# Fitting an antibody Fv to a DUF4157 protein

The target was a DUF4157 domain-containing protein from Planctomycetota, possibly just one domain of it. The binding site covered a helical stretch rich in charged and polar residues, along with neighbouring loops.

Target sequence: MHSRISQRAWTLWLLTWAAPWSLVGAMFGLLGLATGGGAQRTGRVLEFWGGVPAWILGKMPIAGGASAITLGHVVLARSRPLLDQTRSHEAIHVAQYELLGPFFIPAYLGYSLWLWCVGLDPYFDNPFEKEAYGVSETRAPHQH

Starting Fv: VH: EVQLVESGGGLIQPGGSLRLSCVVSGFTLSNYSMSWIRQAPGKGLEWVSVIGVEGETYYADSVKGRFTISRDSSQNTLYLQMNSLRAEDTAVYYCARAYPGFDAWGQGTLVTVSS VL: DIQMTQSPSPLSASVGDRVTITCQASQDIGDVLNWYQQKPGKAPKLLIHDASYLYAGVPSRFSGSGSGTDFTFTISSLQPEDIATYYCQQDLDYPLTFGGGTKVEIK

A model of the two together, with the target as the first chain:
């Protein structure tokens, strides 16, 4: 039988472990709020939509433009409907940050670079994206 | 294989009620934002309602207060309860899965509201 | 509410022609716009999401462009199987809204 203190300590560890990227996400989220966006909390995740970060997401050259992105325990989405539509996918990325902490992004980029070098797709063939699409049961736009 | 199958449409008098069902297979219903979209005969598409992953609901103004979207995740079934039906509600009703956009649709069920 | 205006409607073209359909939003929607194809008696199919990104399995003759309020959908070389009605749809805010549709016919 595990105590409530153990569960709270584990949650605090996960938040701290992913915190470097959560802070980057929060900075963009606050920029979004300052430029006309919105925010809400869903469990342990802070969710933001709209504003300047939404415009930046639309210009990203990946996966048909990014509808949303996860940074630690922060999700940034282009719009409220797109946030609602991508929540399951981004929740898998939150779990990946909780597993790998600050090393998630280096690991992600390392896989993307390797895939590029062997002639595969740096986004759709990336194991982290395959997991997020597979577990969320969302079909990726240009699967190979 | 992703499939969505609507049922429950038919002929009903104005002021009546009808419940549409959409049985899905090939995916877990509660992992997706699910919508009802309708199309009056010879007309364009009109979004009706959505139920999100966390159970949040939104409605078009034309149906707000009369229609209720719901789901039963154990049966992989989406519902649309339509009350106080009007002639302008006559349409083919589609259920659709979102992400990205509406990437999977059922074949639709016809609802006719006529005296 | 965000209103979506499509033109032209209807449109007639010959096989092999470049076909262009436009969609105008009543406010800036960035690029959160989708395009659908609907053949008579069938459910719509998603062709393009986020203004310019081709959905999986969609032929490369279909393309989209634009941002802000003005969007363009293009069929580079019209095929007989492309006879359908095409709709734009915005994903910026609820209620989600569709354009009025553009019916494409062969001359």

Every structure and outcome here was computed, and none was measured in a lab. Numbering runs sequentially along each chain. Binder residues carry a VH or VL label, and the others belong to the target.

At the start, VH Ser33, VH Ala98 and VL Asp91 gathered around Gln85. VL Asp31 and VL Asp50 formed salt bridges with Arg78, as VH Glu56 did with Arg87.

## Around Arg87 and Asp84

In trial 1, the binder with VH E54L was predicted to outbind the starting design. Like the glutamate, leucine packed against Thr42 and Arg87, and new hydrogen bonds appeared from VH Asn31 to the Ser136 backbone and from VL His49 to His142. Leucine may suit the nonpolar parts of Thr42 and Arg87 without the cost of shielding a charge from water. This became the best design so far.

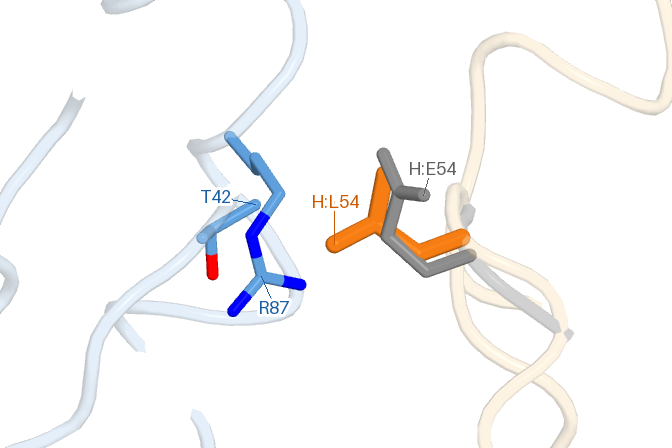
VH E54L beside Thr42 and Arg87, with the old side chain gray, the new one orange and target residues blue. In every panel, a dashed line is a polar contact in that particular model; only those that persist from model to model count as bonds in the text.

Under VH T28R/VL Y94F, in trial 2, predicted affinity went down sharply. VH Thr28 had hydrogen-bonded to Glu137, while VL Tyr94 had rested on Pro81 and hydrogen-bonded to Asp84. Phenylalanine lacks the hydroxyl for that bond, but the variant had no reliable pose, and neither mutation could be singled out.

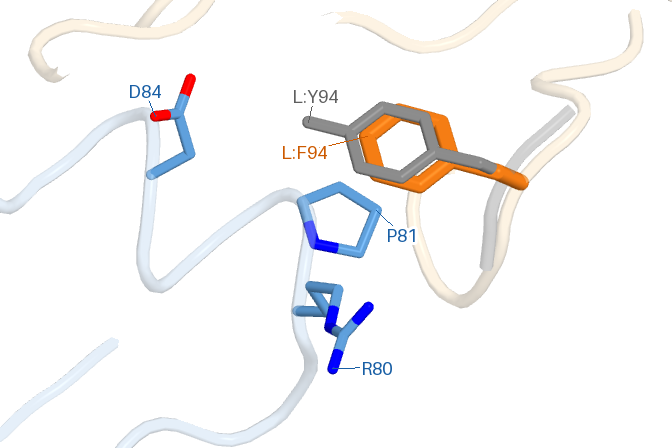
VL Y94F with Arg80, Pro81 and Asp84.

With VH E56T/VH Y99V/VL Y53R, in trial 3, the modelled complex stayed about as strong as before. VH Thr56 gave up the Arg87 salt bridge but also removed a negative charge near Asp84. VH Val99 touched only Arg139, where tyrosine had hydrogen-bonded to His89 and packed widely, including against Tyr133. VL Arg53 lay against Gly65 instead of Ala63, Gly64 and His142. New packing by VH Pro100 on Leu82 and Thr86 may have offset the losses. The mutations were not kept.

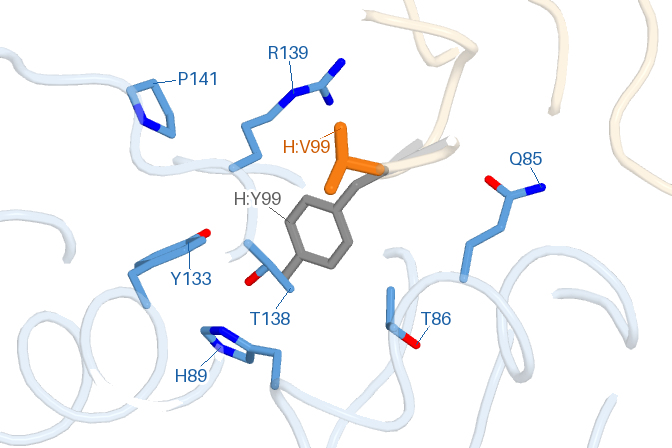
VH Y99V with Gln85, His89, Tyr133 and Arg139.

## Gln85, Pro81 and Arg78

Predicted affinity following VH S33P/VH Y58I/VL D93F, in trial 4, turned out far lower. VH Ser33 had sat against Gln85, VH Tyr58 had hydrogen-bonded to Arg80, and VL Asp93 had only grazed Pro81. Proline can distort a loop and isoleucine has no hydroxyl, but without a dependable pose these remained guesses.

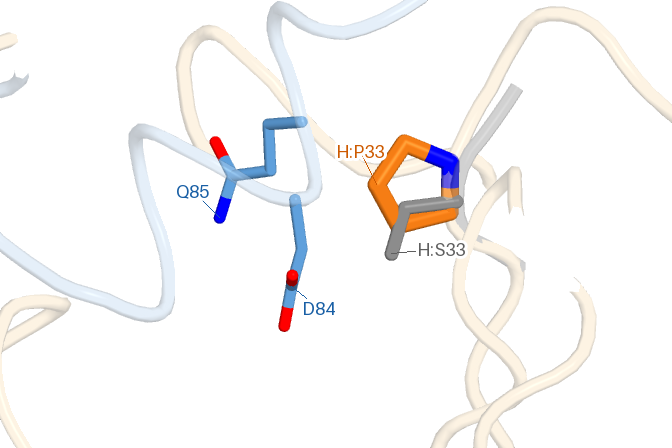
VH S33P near Asp84 and Gln85, with the variant laid onto the earlier design's pose.

In trial 5, the VL D31Y/L54Q/D93W variant came out far behind the best design so far in computed affinity. It could not be placed with confidence. VL Leu54 and VL Asp93 had hardly met the target, so the clearest loss was the salt bridge from VL Asp31 to Arg78, though any of the mutations could have contributed.

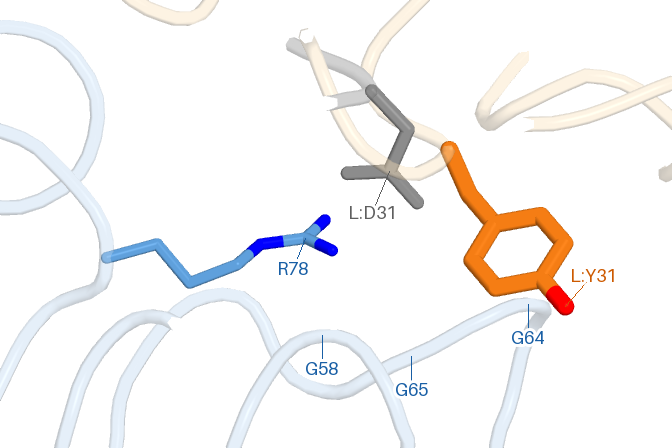
VL D31Y with Gly58, Gly64, Gly65 and Arg78.

The predicted effect of VL Y55H/Y94R, in trial 6, was a large reduction in binding, again with an uncertain pose. The tyrosines had packed on Pro141 and Pro81, respectively. Arginine might seem a natural partner for Asp84, but it may have been a poor substitute for a ring against Pro81, and Arg80 was nearby.

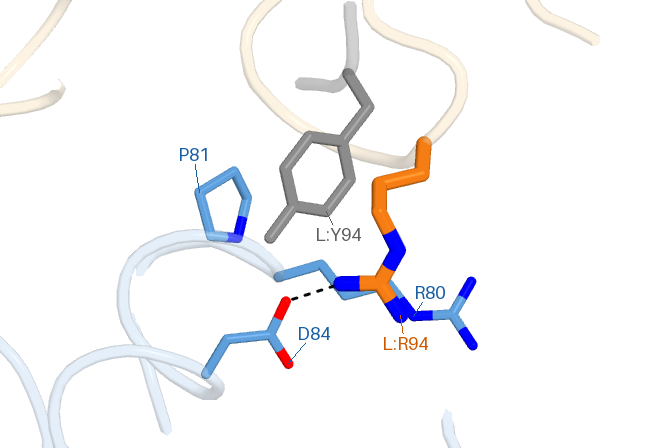
VL Y94R with Arg80, Pro81 and Asp84.

## The C-terminal tail and the Gly64 loop

In trial 7, the binder with VH R97K/VL A56L was predicted to match the best design so far. VH Arg97 had sat close to the like-charged Arg139, whereas lysine made no steady contact. VL Leu56 packed on Arg139 in place of alanine's backbone hydrogen bond to Pro141, and VH Tyr99 lost some packing. Gains and losses may have cancelled, and neither mutation was kept.

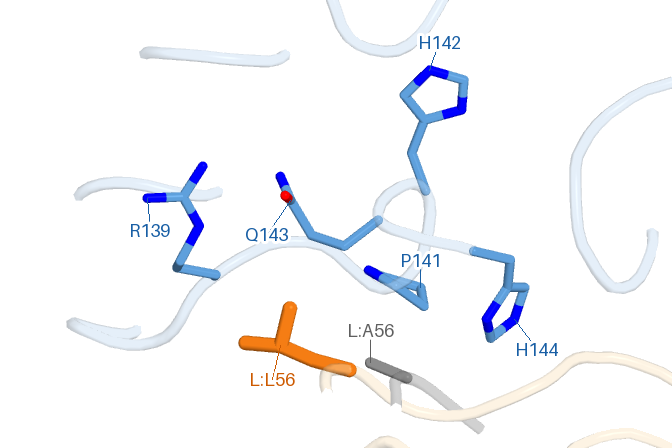
VL A56L with Arg139, Pro141 and His142.

Under VL D31Y alone, in trial 8, predicted affinity went down. Tyrosine traded the Arg78 salt bridge for packing on Gly58, and VL His49 lost hold of His142. This position seemed to need a polar partner for Arg78 more than extra bulk.

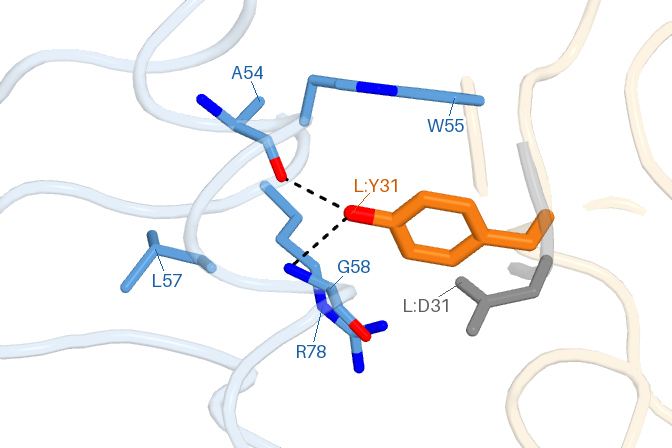
VL D31Y with Trp55, Gly58 and Arg78.

With VL Y53Q, in trial 9, the modelled complex held about as well as before. Glutamine kept tyrosine's packing on Ala63 and Gly64, lost His142, and hydrogen-bonded to the Ala63 backbone, while VH contacts near Ser136 rearranged. A ring appeared dispensable here, but the mutation was not kept.

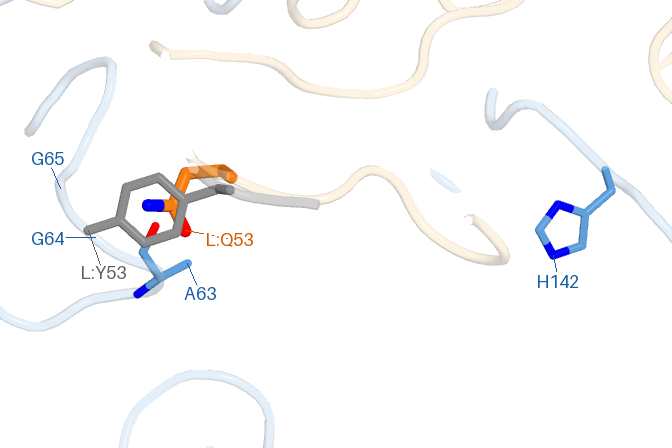
VL Y53Q with Ala63, Gly64, Gly65 and His142.

## CDR-H2 and CDR-L3 at the central helix

Predicted affinity following VH E56D, in trial 10, turned out higher. The shorter acid lost the Arg87 salt bridge and stayed near Asp84, so its own contacts did not explain the gain. However, VH Ser33 and the VH Val53 backbone now hydrogen-bonded to Asp84, as VL Tyr94 let go of it, and VH Val53 packed on Arg87. The loop may have settled more snugly. This became the best design so far.

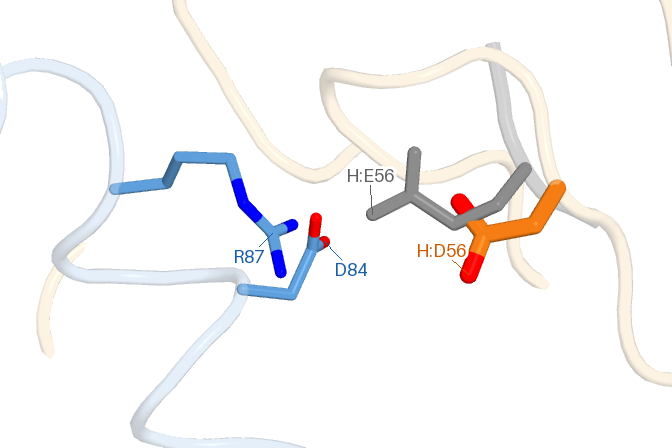
VH E56D with Asp84 and Arg87.

In trial 11, the VH G52A/VL Y53M variant came out far behind in computed affinity. VL Met53 touched Ala63 instead of Gly64 and Gly65. VH Ala52 pressed on Asp84, which glycine had only brushed, and the bonds from VH Ser33 and VH Val53 to Asp84 disappeared, though VH Asp56 gained a salt bridge with Arg80. Crowding by the added methyl was plausible, but it was not tested alone.

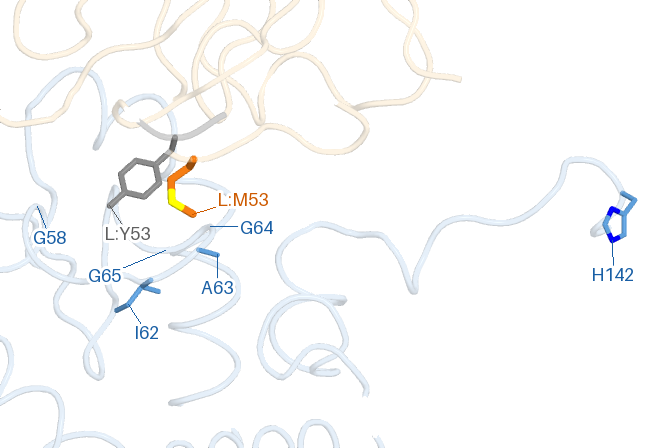
VL Y53M with Ala63, Gly64 and Gly65.

The predicted effect of VL D93G/Y94F, in trial 12, was a reduction in binding. VL Gly93 still only skimmed Pro81 and VL Phe94 still packed on it. The tyrosine's bond to Asp84 was already absent, so the contacts left this result unexplained.

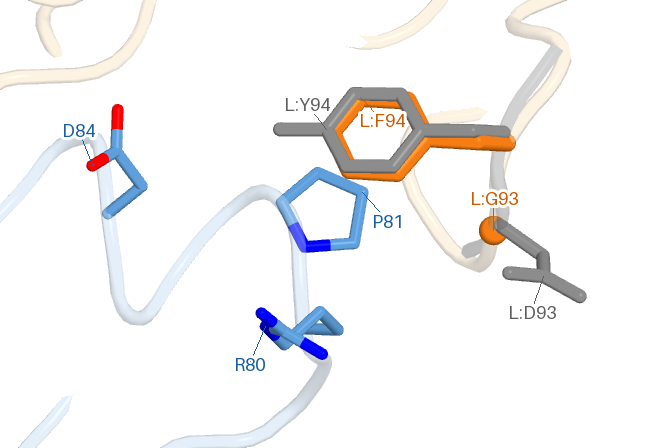
VL Y94F and VL D93G with Arg80, Pro81 and Asp84.

In trial 13, the binder with VH G52Y/R97K was predicted to underperform the best design so far. VH Tyr52 packed on Asp84 and Gln85, the pose shifted, and hydrogen bonds from VH Ser33 to Asp84 and VH Asn31 to Ser88 were lost. Since VH R97K had earlier been part of a neutral pair, bulk at VH position 52 was the likelier cause.

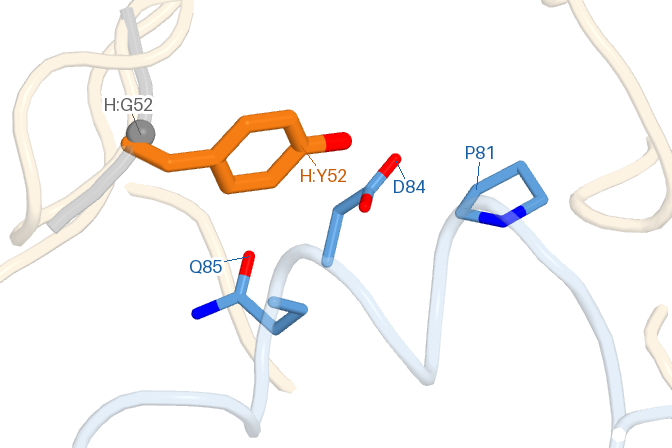
VH G52Y with Pro81, Asp84 and Gln85, with the old binder laid onto the new pose.

Under VH L54F, in trial 14, predicted affinity fell steeply. Phenylalanine met Thr42 and Arg87 as leucine had, but VH Ser33 and VH Val53 lost their bonds to Asp84, and VH Val53 left Arg87. The rigid ring was probably too large for a spot that suited leucine.

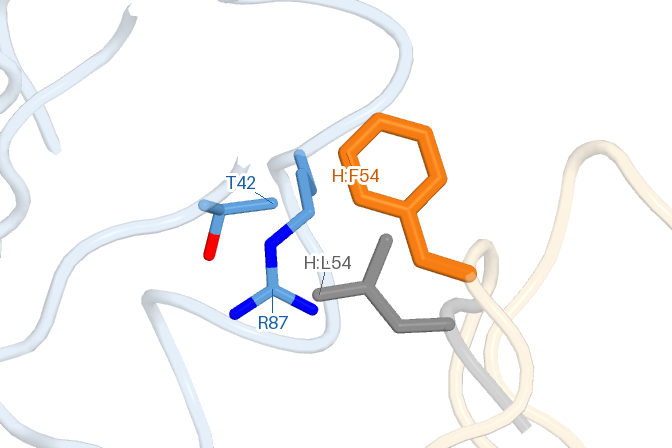
VH L54F with Thr42 and Arg87.

## Ser67, Arg78 and Ser136

Owing to VH P100R/VL D50N/VL L92Y, in trial 15, the modelled complex strengthened. VH Pro100 had packed on Leu82, whereas arginine reached Ser67 and hydrogen-bonded to it. Its backbone, now with the NH that proline lacks, also bonded to Gln85. VL Asn50 gave up the Arg78 salt bridge but kept its packing there and its bond to Ser67. VL Tyr92, like leucine, made only glancing contact. Asp84 switched from VH Ser33 and VH Val53 back to VL Tyr94. All three mutations were carried forward.

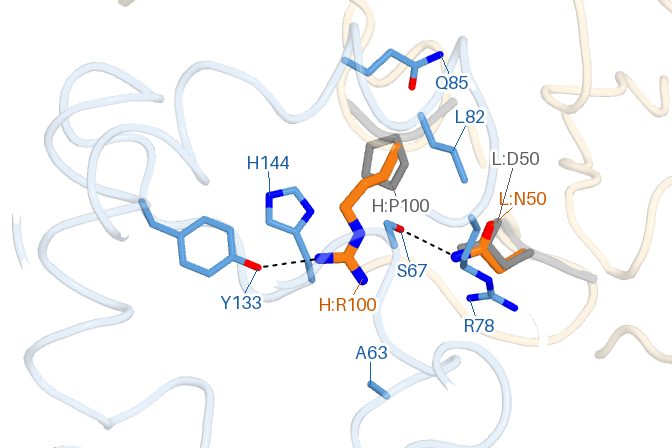
VH P100R and VL D50N with Ser67, Arg78, Leu82 and Gln85.

Predicted affinity following the reversion VL Y92L, in trial 16, was essentially unchanged. Either residue merely brushed Ser79, Arg80 and Pro81, suggesting that the previous gain came from VH Arg100, VL Asn50 or both. The bond from VH Arg100 to Ser67 disappeared without evident cost. The tyrosine stayed.

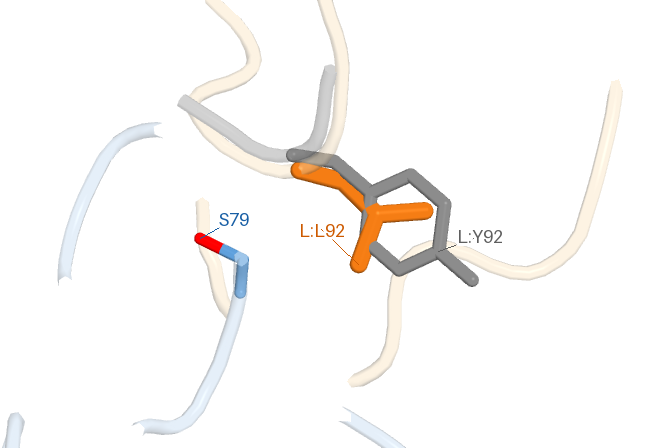
VL Y92L beside Ser79.

In trial 17, the VH Y32M/VL D31N variant came out ahead in computed affinity. VH Met32 packed on Val135 and Ser136, giving up tyrosine's hydrogen bonds to the backbone of Ser136 and Glu137, while VH Arg97 gained one to the Ser136 backbone. VL Asn31 replaced the Arg78 salt bridge with a hydrogen bond and also bonded to the Gly64 backbone, which suits an amide that can both accept and donate. Both mutations were kept, with their separate contributions unknown.

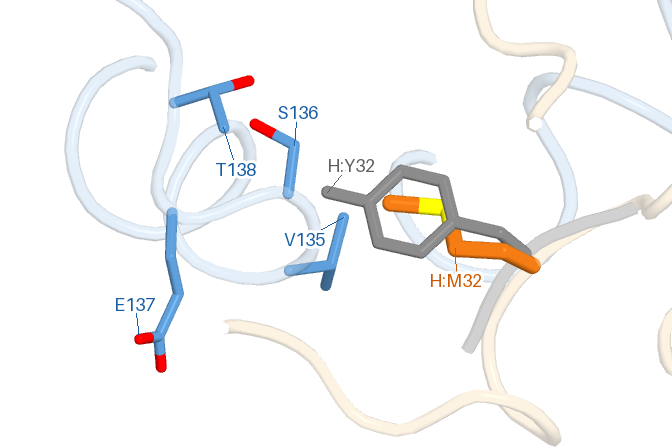
VH Y32M with Val135, Ser136 and Glu137.

## What this target wants

The best design overall carried VH Y32M/E54L/E56D/P100R and VL D31N/D50N/L92Y. It had a confidently modelled interface and was predicted to bind far better than the start.

Final Fv: VH: EVQLVESGGGLIQPGGSLRLSCVVSGFTLSNMSMSWIRQAPGKGLEWVSVIGVLGDTYYADSVKGRFTISRDSSQNTLYLQMNSLRAEDTAVYYCARAYRGFDAWGQGTLVTVSS VL: DIQMTQSPSPLSASVGDRVTITCQASQDIGNVLNWYQQKPGKAPKLLIHNASYLYAGVPSRFSGSGSGTDFTFTISSLQPEDIATYYCQQDYDYPLTFGGGTKVEIK

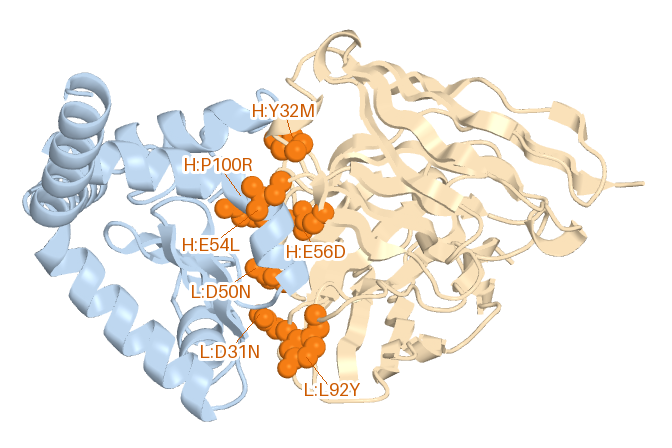
The final complex, with the target pale blue, the binder pale orange and side chains that differ from the start as orange spheres.

The predictions favor an interface centred on Gln85, held by VH Ser33, VH Ala98, VL Asp91 and the backbone of VH Arg100 and VH Gly101. Beside it, they favor leucine at VH 54 against Thr42 and Arg87, and a short acid at VH 56, which ended up paired with Arg80. Tyrosines at VH 58 and VL 94 supplied hydrogen bonds to Arg80 and Asp84 and look worth keeping, although neither was changed alone.

On the flanks, the predictions favor small amides at VL 31 and VL 50 facing Arg78 and the Gly64 loop, arginine at VH 100, and methionine at VH 32 against Val135 and Ser136. All of these arrived in combinations. VL 53 and VL 92 each tolerated a non-aromatic replacement.

The predictions disfavor aromatic rings at VH 54 and VL 31 and, less certainly, anything larger than glycine at VH 52. Salt bridges alone were a poor guide, since every improvement after the first gave one up.